# Fitting a nanobody to a PilZ domain

A phenylalanine on a β-strand, with an isoleucine and several charged side chains nearby, marks our site on a PilZ domain-containing protein from Thalassobacillus. All structures and binding effects here come from computation, not experiment.

Target: MYYRRNEAFRYSFEPNLAAKFIANTSEQTKGELHILDISLHGMKVNLPAHPYQKGDKIFIQFMLVNQQFDVDGEIVWLKPLGKKVQAGVQLSTTESVRKQLVDQLKVYAKKKNDSAG

Starting nanobody: EVQLVESGGGLVQAGGSLRLSCAASGFTFSRRLFTWYRQAPGKEREWVAAIFPSGFTNYADSVKGRFTISRDNSKNTVYLQMNSLKPEDTAVYYCNVHQFTSISDIASYWGQGTQVTVSS

Predicted starting complex, target first:
Amino acid sequence: MYYRRNEAFRYSFEPNLAAKFIANTSEQTKGELHILDISLHGMKVNLPAHPYQKGDKIFIQFMLVNQQFDVDGEIVWLKPLGKKVQAGVQLSTTESVRKQLVDQLKVYAKKKNDSAG
Amino acid sequence: EVQLVESGGGLVQAGGSLRLSCAASGFTFSRRLFTWYRQAPGKEREWVAAIFPSGFTNYADSVKGRFTISRDNSKNTVYLQMNSLKPEDTAVYYCNVHQFTSISDIASYWGQGTQVTVSS
Repeated sequence: MYYRRNEAFRYSFEPNLAAKFIANTSEQTKGELHILDISLHGMKVNLPAHPYQKGDKIFIQFMLVNQQFDVDGEIVWLKPLGKKVQAGVQLSTTESVRKQLVDQLKVYAKKKNDSAG
Repeated sequence: EVQLVESGGGLVQAGGSLRLSCAASGFTFSRRLFTWYRQAPGKEREWVAAIFPSGFTNYADSVKGRFTISRDNSKNTVYLQMNSLKPEDTAVYYCNVHQFTSISDIASYWGQGTQVTVSS
């Protein structure tokens, strides 16, 4: 039986999606980040410059269409880019949150296409 | 609106234990990041422990292995179990929650604090 559970759905934001974050580093860092892409279990983000480490936990709030998402995860890779740090975040989401995320990303993508069309 | 009430502080001998509680109301408890901070006289407020919506916890190096943060969503309460207390842990302990009031703002809400005094 063909089965599409945990499909690797990935959406790239253009422009990048602004979000708020709190990272639990040794001194707790907060501010604004930009989400470059998102999947069911991860996202790539641009963070303001700070000496982050792999394993740092991060709490992120963003809005899709009219729904707010509050997610947390762990930094799994870092790439310093001068004034900012690009990072991969492994998300700790529930199945319910992942379903809502997929649904809202489909609506978001449709609205972008309709505006272009 | 948002209310945080800390309790459980007191006077204890070095090596002893205390359990702090933070009762929360006025927001959706289960989806929030909670943090314990402390402030000793004449010092800046310092981060102690955090608990994320997923249940992940993190600790300042100075308390790692001695303190445990936990939450009970059915009671809308966050706890800080403090073991092997040292005189250096003497401080007012504050519970904190970040509530996103808009896409552009993060508001911090604090309780009144509870005094912990550790004698030698």

Numbering is sequential along each chain, with no antibody scheme. At the start, the nanobody's three binding loops, CDR1 to CDR3, surround target Phe59 and Ile22. Every edit is to the nanobody, and each variant is built on and compared with the reference, the best design so far.

## 1. Position 53

Problem: What happens when CDR2 takes the edit Pro53 to Tyr?

Solution: Predicted affinity falls. Proline rests against target Phe59 and Asp72, whereas the variant cannot be placed reliably. A large aromatic ring may not fit here.

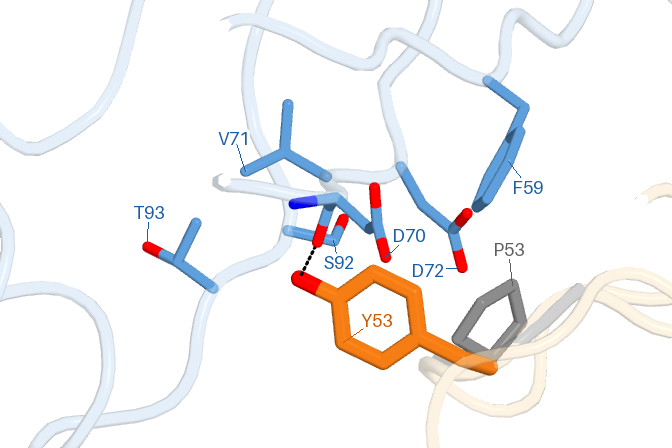
Pro53 to Tyr near target Phe59, Asp70 and Asp72, with the old side chain gray, the new one orange and target residues blue. Each close-up shows one of several predicted models, with close polar atoms joined by dashes; the description keeps to bonds found in a majority of the models.

## 2. Position 33

Problem: What does Leu33 to Gly do in CDR1?

Solution: The edit is predicted to be deleterious. Leucine covers target Ile22 and Phe59, and glycine has no side chain to do so. No dependable binding arrangement emerges, plausibly because that hydrophobic contact is gone.

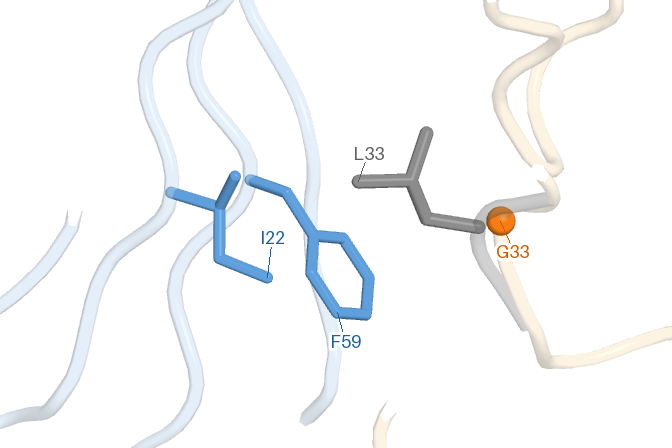
Leu33 to Gly, overlaid on the reference pose, with target Ile22 and Phe59.

## 3. Positions 35 and 100

Problem: How does Thr35 to Ile in CDR1 fare with Phe100 to Trp in CDR3?

Solution: The pair is predicted to be neutral. Isoleucine gives up threonine's hydrogen bond to target Gln28 and only grazes Ile22. Tryptophan keeps phenylalanine's contacts with target Lys20 and Gln61, leaves Phe59, reaches Ala19, Phe62 and Met63, and forms a backbone hydrogen bond with Gln68. Binder Phe52 and Ile106 lose contacts, so gains and losses may cancel.

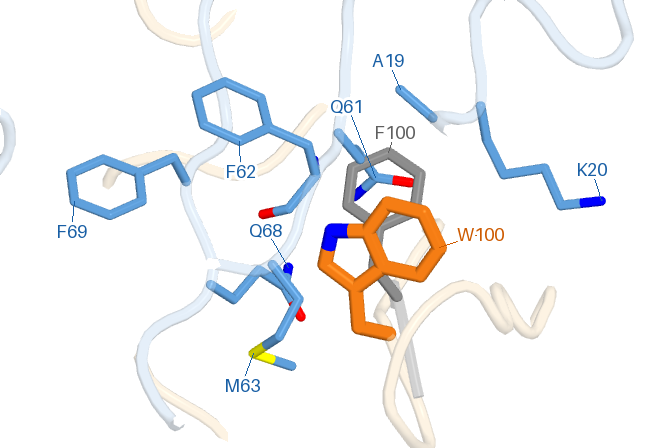
Phe100 to Trp, with the old binder overlaid on the new pose, near target Lys20, Gln61 and Gln68.

## 4. Positions 58 and 101

Problem: What follows from Asn58 to Ser in CDR2 and Thr101 to Gly in CDR3?

Solution: Predicted affinity rises, and this variant becomes the reference. Serine preserves the hydrogen bond to the backbone of target Asn24 and also nestles against that residue. Glycine brushes target Gln68, where threonine had no lasting contact. Binder Ser104 loses a backbone hydrogen bond to target Lys20, and binder Ile106 leaves target Ile22. Smaller residues may let the loops settle better, but neither edit can be credited alone.

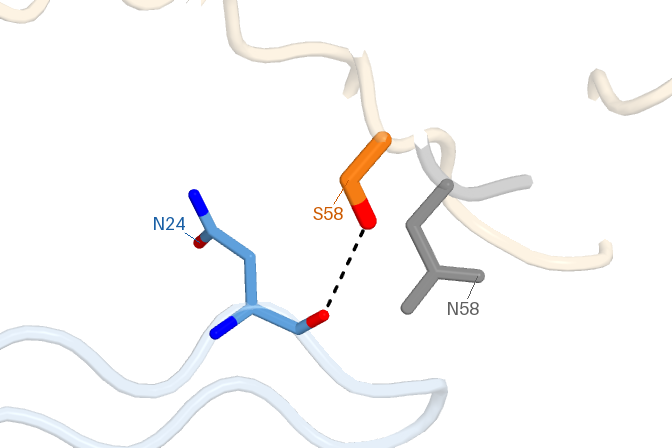
Asn58 to Ser beside target Asn24.

## 5. Position 98

Problem: Does His98 to Gln in CDR3 make a difference?

Solution: Predicted affinity is essentially unchanged, so the reference stays. Both side chains lie against target Ile22, suggesting that this contact needs no ring.

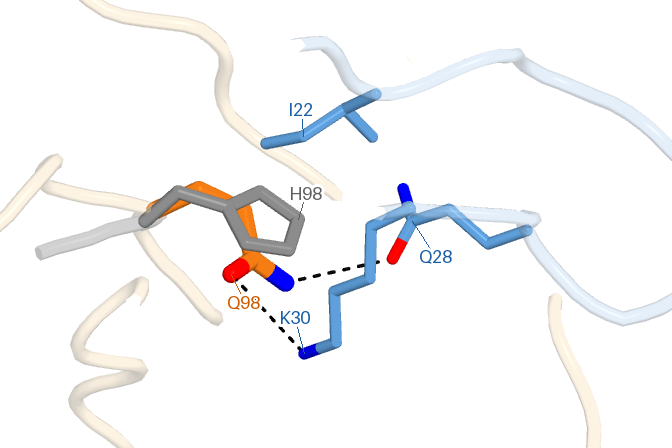
His98 to Gln, with the old binder overlaid on the new pose, near target Ile22, Gln28 and Lys30.

## 6. Positions 31 and 58

Problem: What about Arg31 to Trp in CDR1 with Ser58 to Tyr in CDR2?

Solution: This variant is a poorer predicted binder. Arginine only skims target Asp70, Val97 and Gln100, while serine hydrogen-bonds to the backbone of target Asn24. With both aromatics present, the modelled placement is uncertain. Crowding is possible at either position.

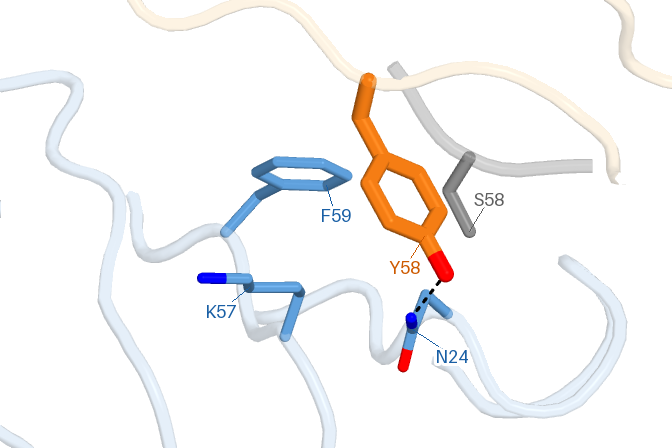
Ser58 to Tyr near target Asn24, Lys57 and Phe59.

## 7. Positions 104 and 106

Problem: How does CDR3 respond to Ser104 to Gly and Ile106 to Gln?

Solution: Predicted affinity falls. In the reference, serine grazes target Lys20, and isoleucine leans on Lys20 and Gln61. The variant finds no convincing position. Losing a hydrophobic neighbor for lysine's hydrocarbon stem could matter, though the edits are not separated.

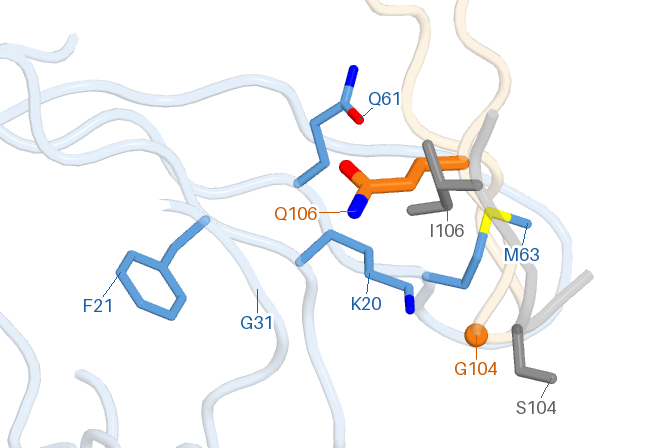
Ile106 to Gln and Ser104 to Gly, overlaid on the reference pose, near target Lys20 and Gln61.

## 8. Position 53

Problem: What does Pro53 to Leu do in CDR2?

Solution: The edit is predicted to be neutral and is not kept. Leucine retains the contact with target Phe59, reaches Asp70, and replaces proline's packing against Asp72 with a backbone hydrogen bond. Proline's ring thus seems dispensable, although tyrosine was a poor substitute.

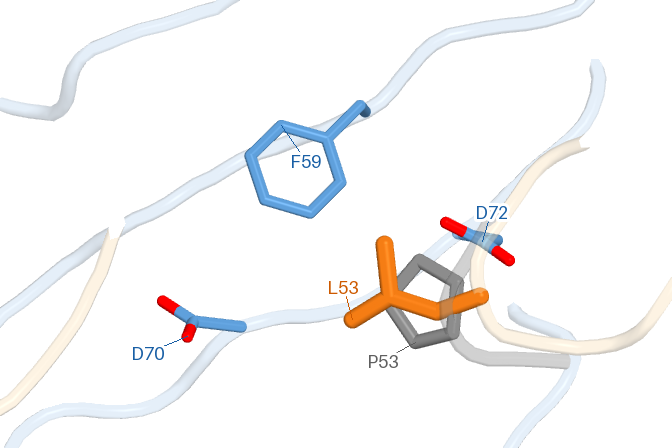
Pro53 to Leu among target Phe59, Asp70 and Asp72.

## 9. Position 56

Problem: What is the effect of Phe56 to Ser in CDR2?

Solution: The variant is a better predicted binder and becomes the reference. Phenylalanine lies against target Lys57, whereas serine hydrogen-bonds to it. A small polar partner seems to suit this lysine better, even though binder Phe52 loses touch with target Asn24.

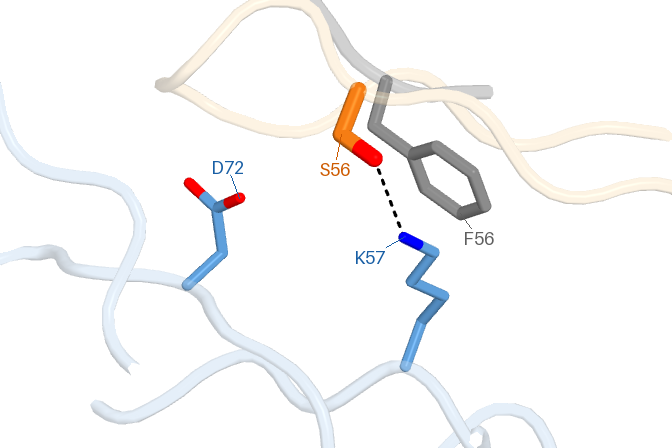
Phe56 to Ser near target Lys57 and Asp72.

## 10. Positions 53 and 104

Problem: How does Pro53 to His in CDR2 combine with Ser104 to Glu in CDR3?

Solution: Predicted affinity falls sharply. Histidine trades target Phe59 and Asp72 for Asp70. Serine has a backbone hydrogen bond to target Lys20 in this reference, but glutamate makes no persistent contact despite its complementary charge. Binder Ser54 also loses its backbone bond to target Asp72, although binder Ser56 gains a hydrogen bond there. Either loop could account for the drop.

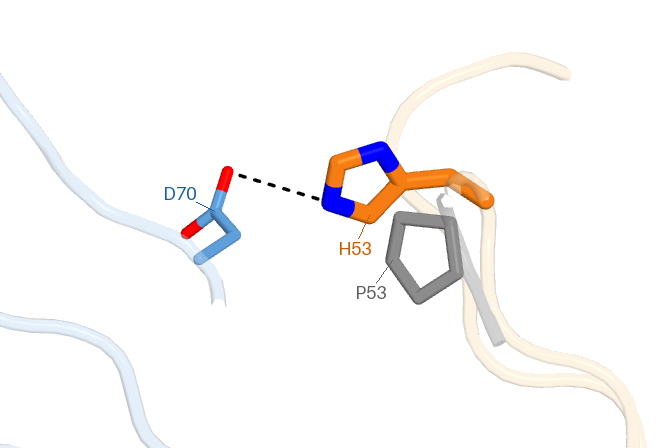
Pro53 to His, with the old binder overlaid on the new pose, beside target Asp70.

## 11. Position 33

Problem: What comes of Leu33 to Thr in CDR1?

Solution: The edit is predicted to be strongly deleterious, and the variant has no reliable placement. Threonine is shorter and more polar than the leucine covering target Ile22 and Phe59. Together with the glycine result, this suggests a need for hydrophobic reach.

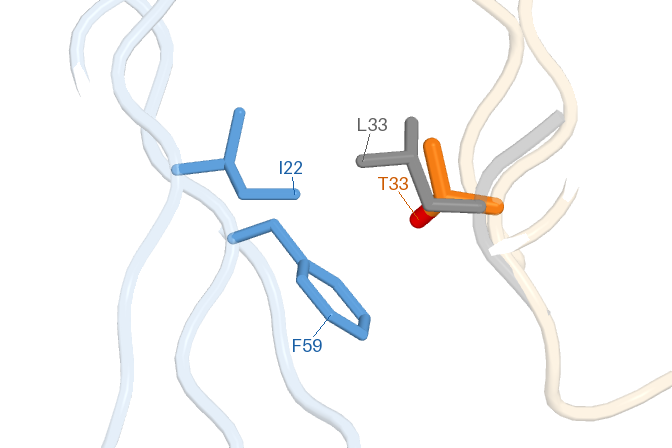
Leu33 to Thr, overlaid on the reference pose, with target Ile22 and Phe59.

## 12. Positions 35 and 101

Problem: What do Thr35 to Ser in CDR1 and Gly101 to Ala in CDR3 do together?

Solution: The result is a poorer predicted binder. Serine hydrogen-bonds to target Gln28, which threonine only brushes in this reference, and neither residue at 101 holds a contact. Binder Phe52 regains target Asn24, while binder Ser54 leaves target Ser92. These contacts do not explain the decline.

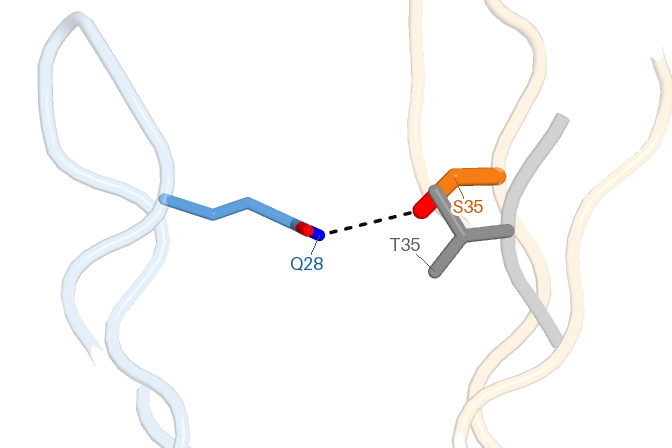
Thr35 to Ser beside target Gln28.

## 13. Positions 53 and 104

Problem: How does the nanobody take Pro53 to Ile in CDR2 and Ser104 to Ile in CDR3?

Solution: Predicted affinity falls steeply. Ile53 contacts target Phe59, Asp70 and Asp72 much as leucine did, and Ile104 keeps the backbone hydrogen bond to target Lys20. However, binder Leu33 loses target Phe59. That may be the cost, though we cannot assign it to either edit.

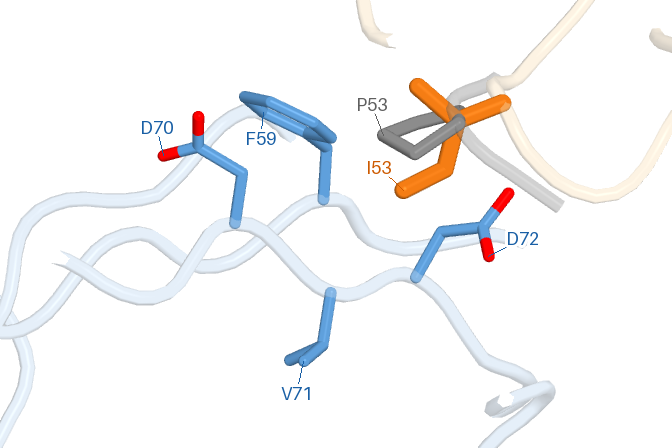
Pro53 to Ile near target Phe59, Asp70 and Asp72.

## 14. Positions 103, 104 and 108

Problem: What happens to CDR3 with Ile103 to Gly, Ser104 to Gly and Ser108 to Glu?

Solution: The combination is predicted to be beneficial and becomes the reference. Position 103 gives up faint contacts with target Lys20, Gln61 and Met63, and position 104 loses its backbone bond to Lys20. Glutamate forms a salt bridge with target Lys30, where serine had no regular partner. Binder His98 also gains a hydrogen bond to that lysine, and binder Phe100 reaches target Ile60. The glycines may let the loop rearrange around the new charge pair, but the edits share the credit.

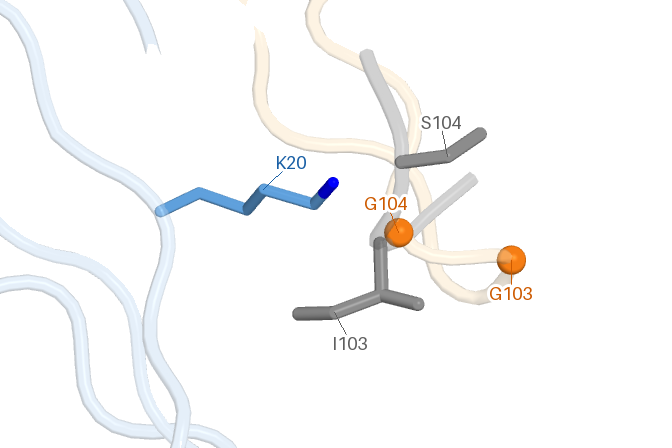
Ile103 to Gly and Ser104 to Gly, with the old binder overlaid on the new pose, near target Lys20.

## 15. Positions 98 and 107

Problem: What do His98 to Asn and Ala107 to Leu bring to CDR3?

Solution: Predicted affinity rises, giving a new reference. Asparagine keeps histidine's contact with target Ile22 and its hydrogen bond to Lys30, without the packing against that lysine. Neither residue at 107 engages the target consistently. The contacts leave the gain unexplained.

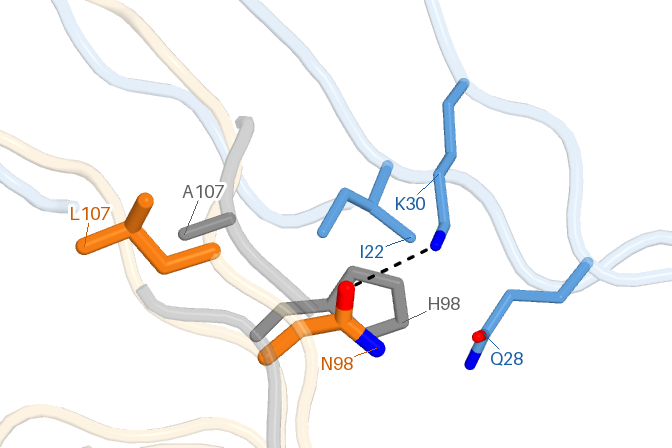
His98 to Asn and Ala107 to Leu, with target Ile22, Gln28 and Lys30.

## 16. Positions 56 and 102

Problem: What follows from Ser56 to Tyr in CDR2 and Ser102 to Tyr in CDR3?

Solution: The pair is predicted to be deleterious. Tyr56 exchanges the hydrogen bond to target Lys57 for packing against Lys57, Gly73 and Ser92. Position 102 skims target Gln68 either way. In the binder's framework, Tyr37 loses its hydrogen bond to target Gln28, and Trp47 leaves target Thr25 and Glu27. A ring at 56 may shift the nanobody, consistent with serine outperforming phenylalanine there, though Tyr102 could contribute.

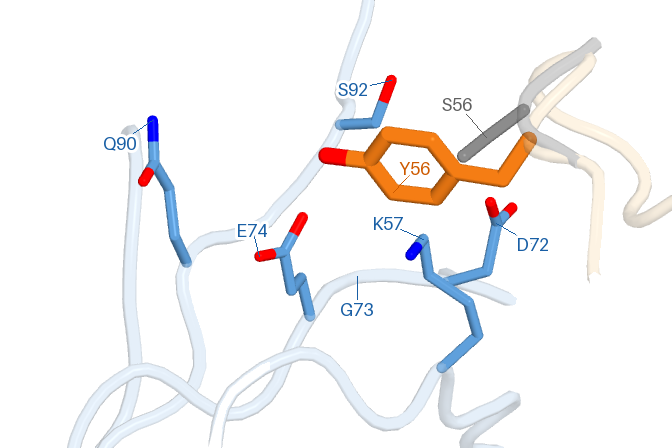
Ser56 to Tyr near target Lys57, Gly73 and Ser92.

## 17. Positions 104 and 106

Problem: How do Gly104 to Tyr and Ile106 to Val fare in CDR3?

Solution: The variant is a much poorer predicted binder. Where glycine grazes target Lys20 and Gln61, tyrosine presses against Lys20 and Glu32 and hydrogen-bonds to the latter. Valine keeps isoleucine's contacts with target Ile22 and Lys30. Binder Gly101 switches its backbone bond from target Gln61 to Lys20, which binder Gly103 also bonds to. Meanwhile binder Phe100 leaves target Ile60, and binder Trp47 leaves target Glu27. The new bonds may come at the price of a less favorable loop position.

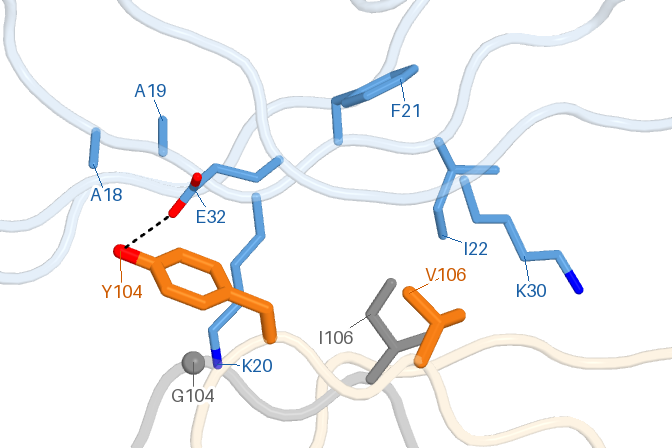
Ile106 to Val and Gly104 to Tyr near target Lys20, Ile22, Lys30 and Glu32.

## 18. Positions 102, 103 and 104

Problem: What if CDR3 takes Ser102 to Pro, Gly103 to Leu and Gly104 to Ser?

Solution: Predicted affinity falls. Proline loses serine's light touch on target Gln68, and position 103 stays unengaged. Ser104 sits more firmly against target Lys20 than glycine does and hydrogen-bonds to Gln61. The contacts do not account for the decline, though adding a proline and removing two glycines could restrict the loop.

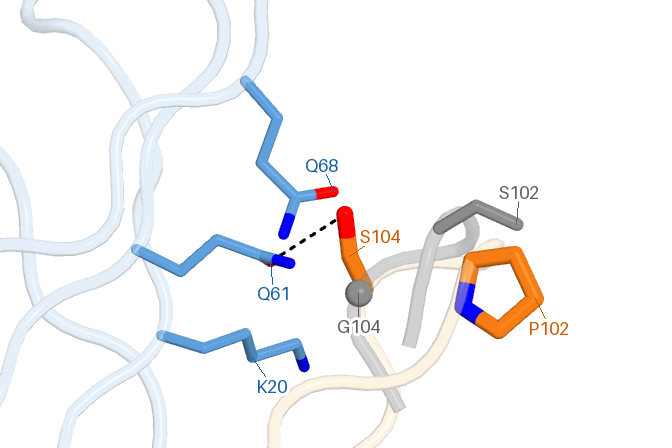
Gly104 to Ser and Ser102 to Pro near target Lys20, Gln61 and Gln68.

## 19. Positions 31 and 32

Problem: What do Arg31 to Lys and Arg32 to Ala do in CDR1?

Solution: The pair is predicted to be neutral, and the reference stands. Both residues at 31 just brush target Phe59. Arg32 formed a salt bridge with target Asp70 at the start but has no lasting contact in this reference, so alanine probably removes little.

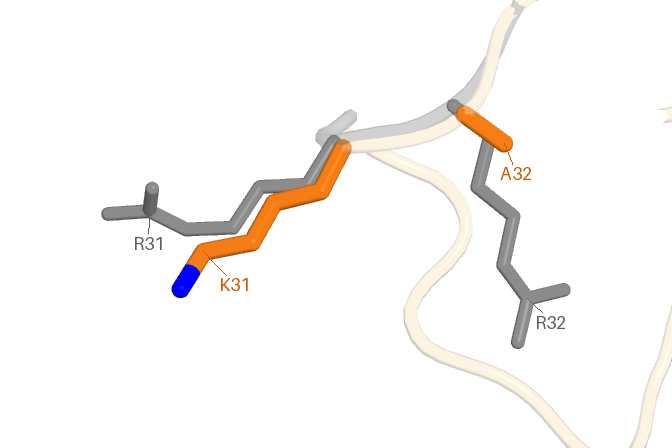
Arg31 to Lys and Arg32 to Ala, with no target residue close enough to be drawn.

## What the target asks of a binder

Variant 15 is the best design, a far better predicted binder than the start, with a confidently modelled interface. It carries Phe56 to Ser, Asn58 to Ser, His98 to Asn, Thr101 to Gly, Ile103 to Gly, Ser104 to Gly, Ala107 to Leu and Ser108 to Glu.

Final nanobody: EVQLVESGGGLVQAGGSLRLSCAASGFTFSRRLFTWYRQAPGKEREWVAAIFPSGSTSYADSVKGRFTISRDNSKNTVYLQMNSLKPEDTAVYYCNVNQFGSGGDILEYWGQGTQVTVSS

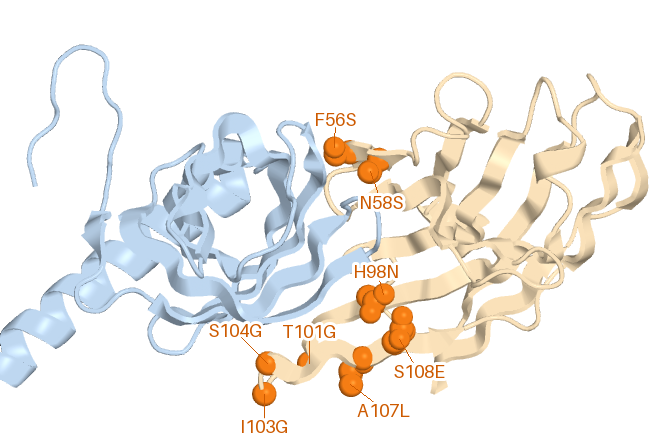
The final complex, with the target pale blue, the binder pale orange and side chains that differ from the start as orange spheres.

The predictions favor hydrophobic cover over target Ile22 and Phe59. Binder Leu33 and Phe100 span both, supported by Phe52, Pro53 and Ile106. Leucine has the clearest support at 33, and proline or leucine serves at 53.

Around that core, the predictions favor polar partners. Binder Ser54 bonds to target Asp72, binder Ser56 to target Lys57, and binder Asn98 and Glu108 to target Lys30. Binder Thr35 and Tyr37 hold target Gln28, while binder Trp47 meets target Asn24, Thr25 and Glu27. Serine at 58 and glycines at 101, 103 and 104 belong to favored combinations, although none was tested alone.

The predictions argue against small or polar residues at binder position 33, tyrosine at 53 and aromatic rings at 56. Less certainly, since those edits had company, they also disfavor bulk at 58 and 104.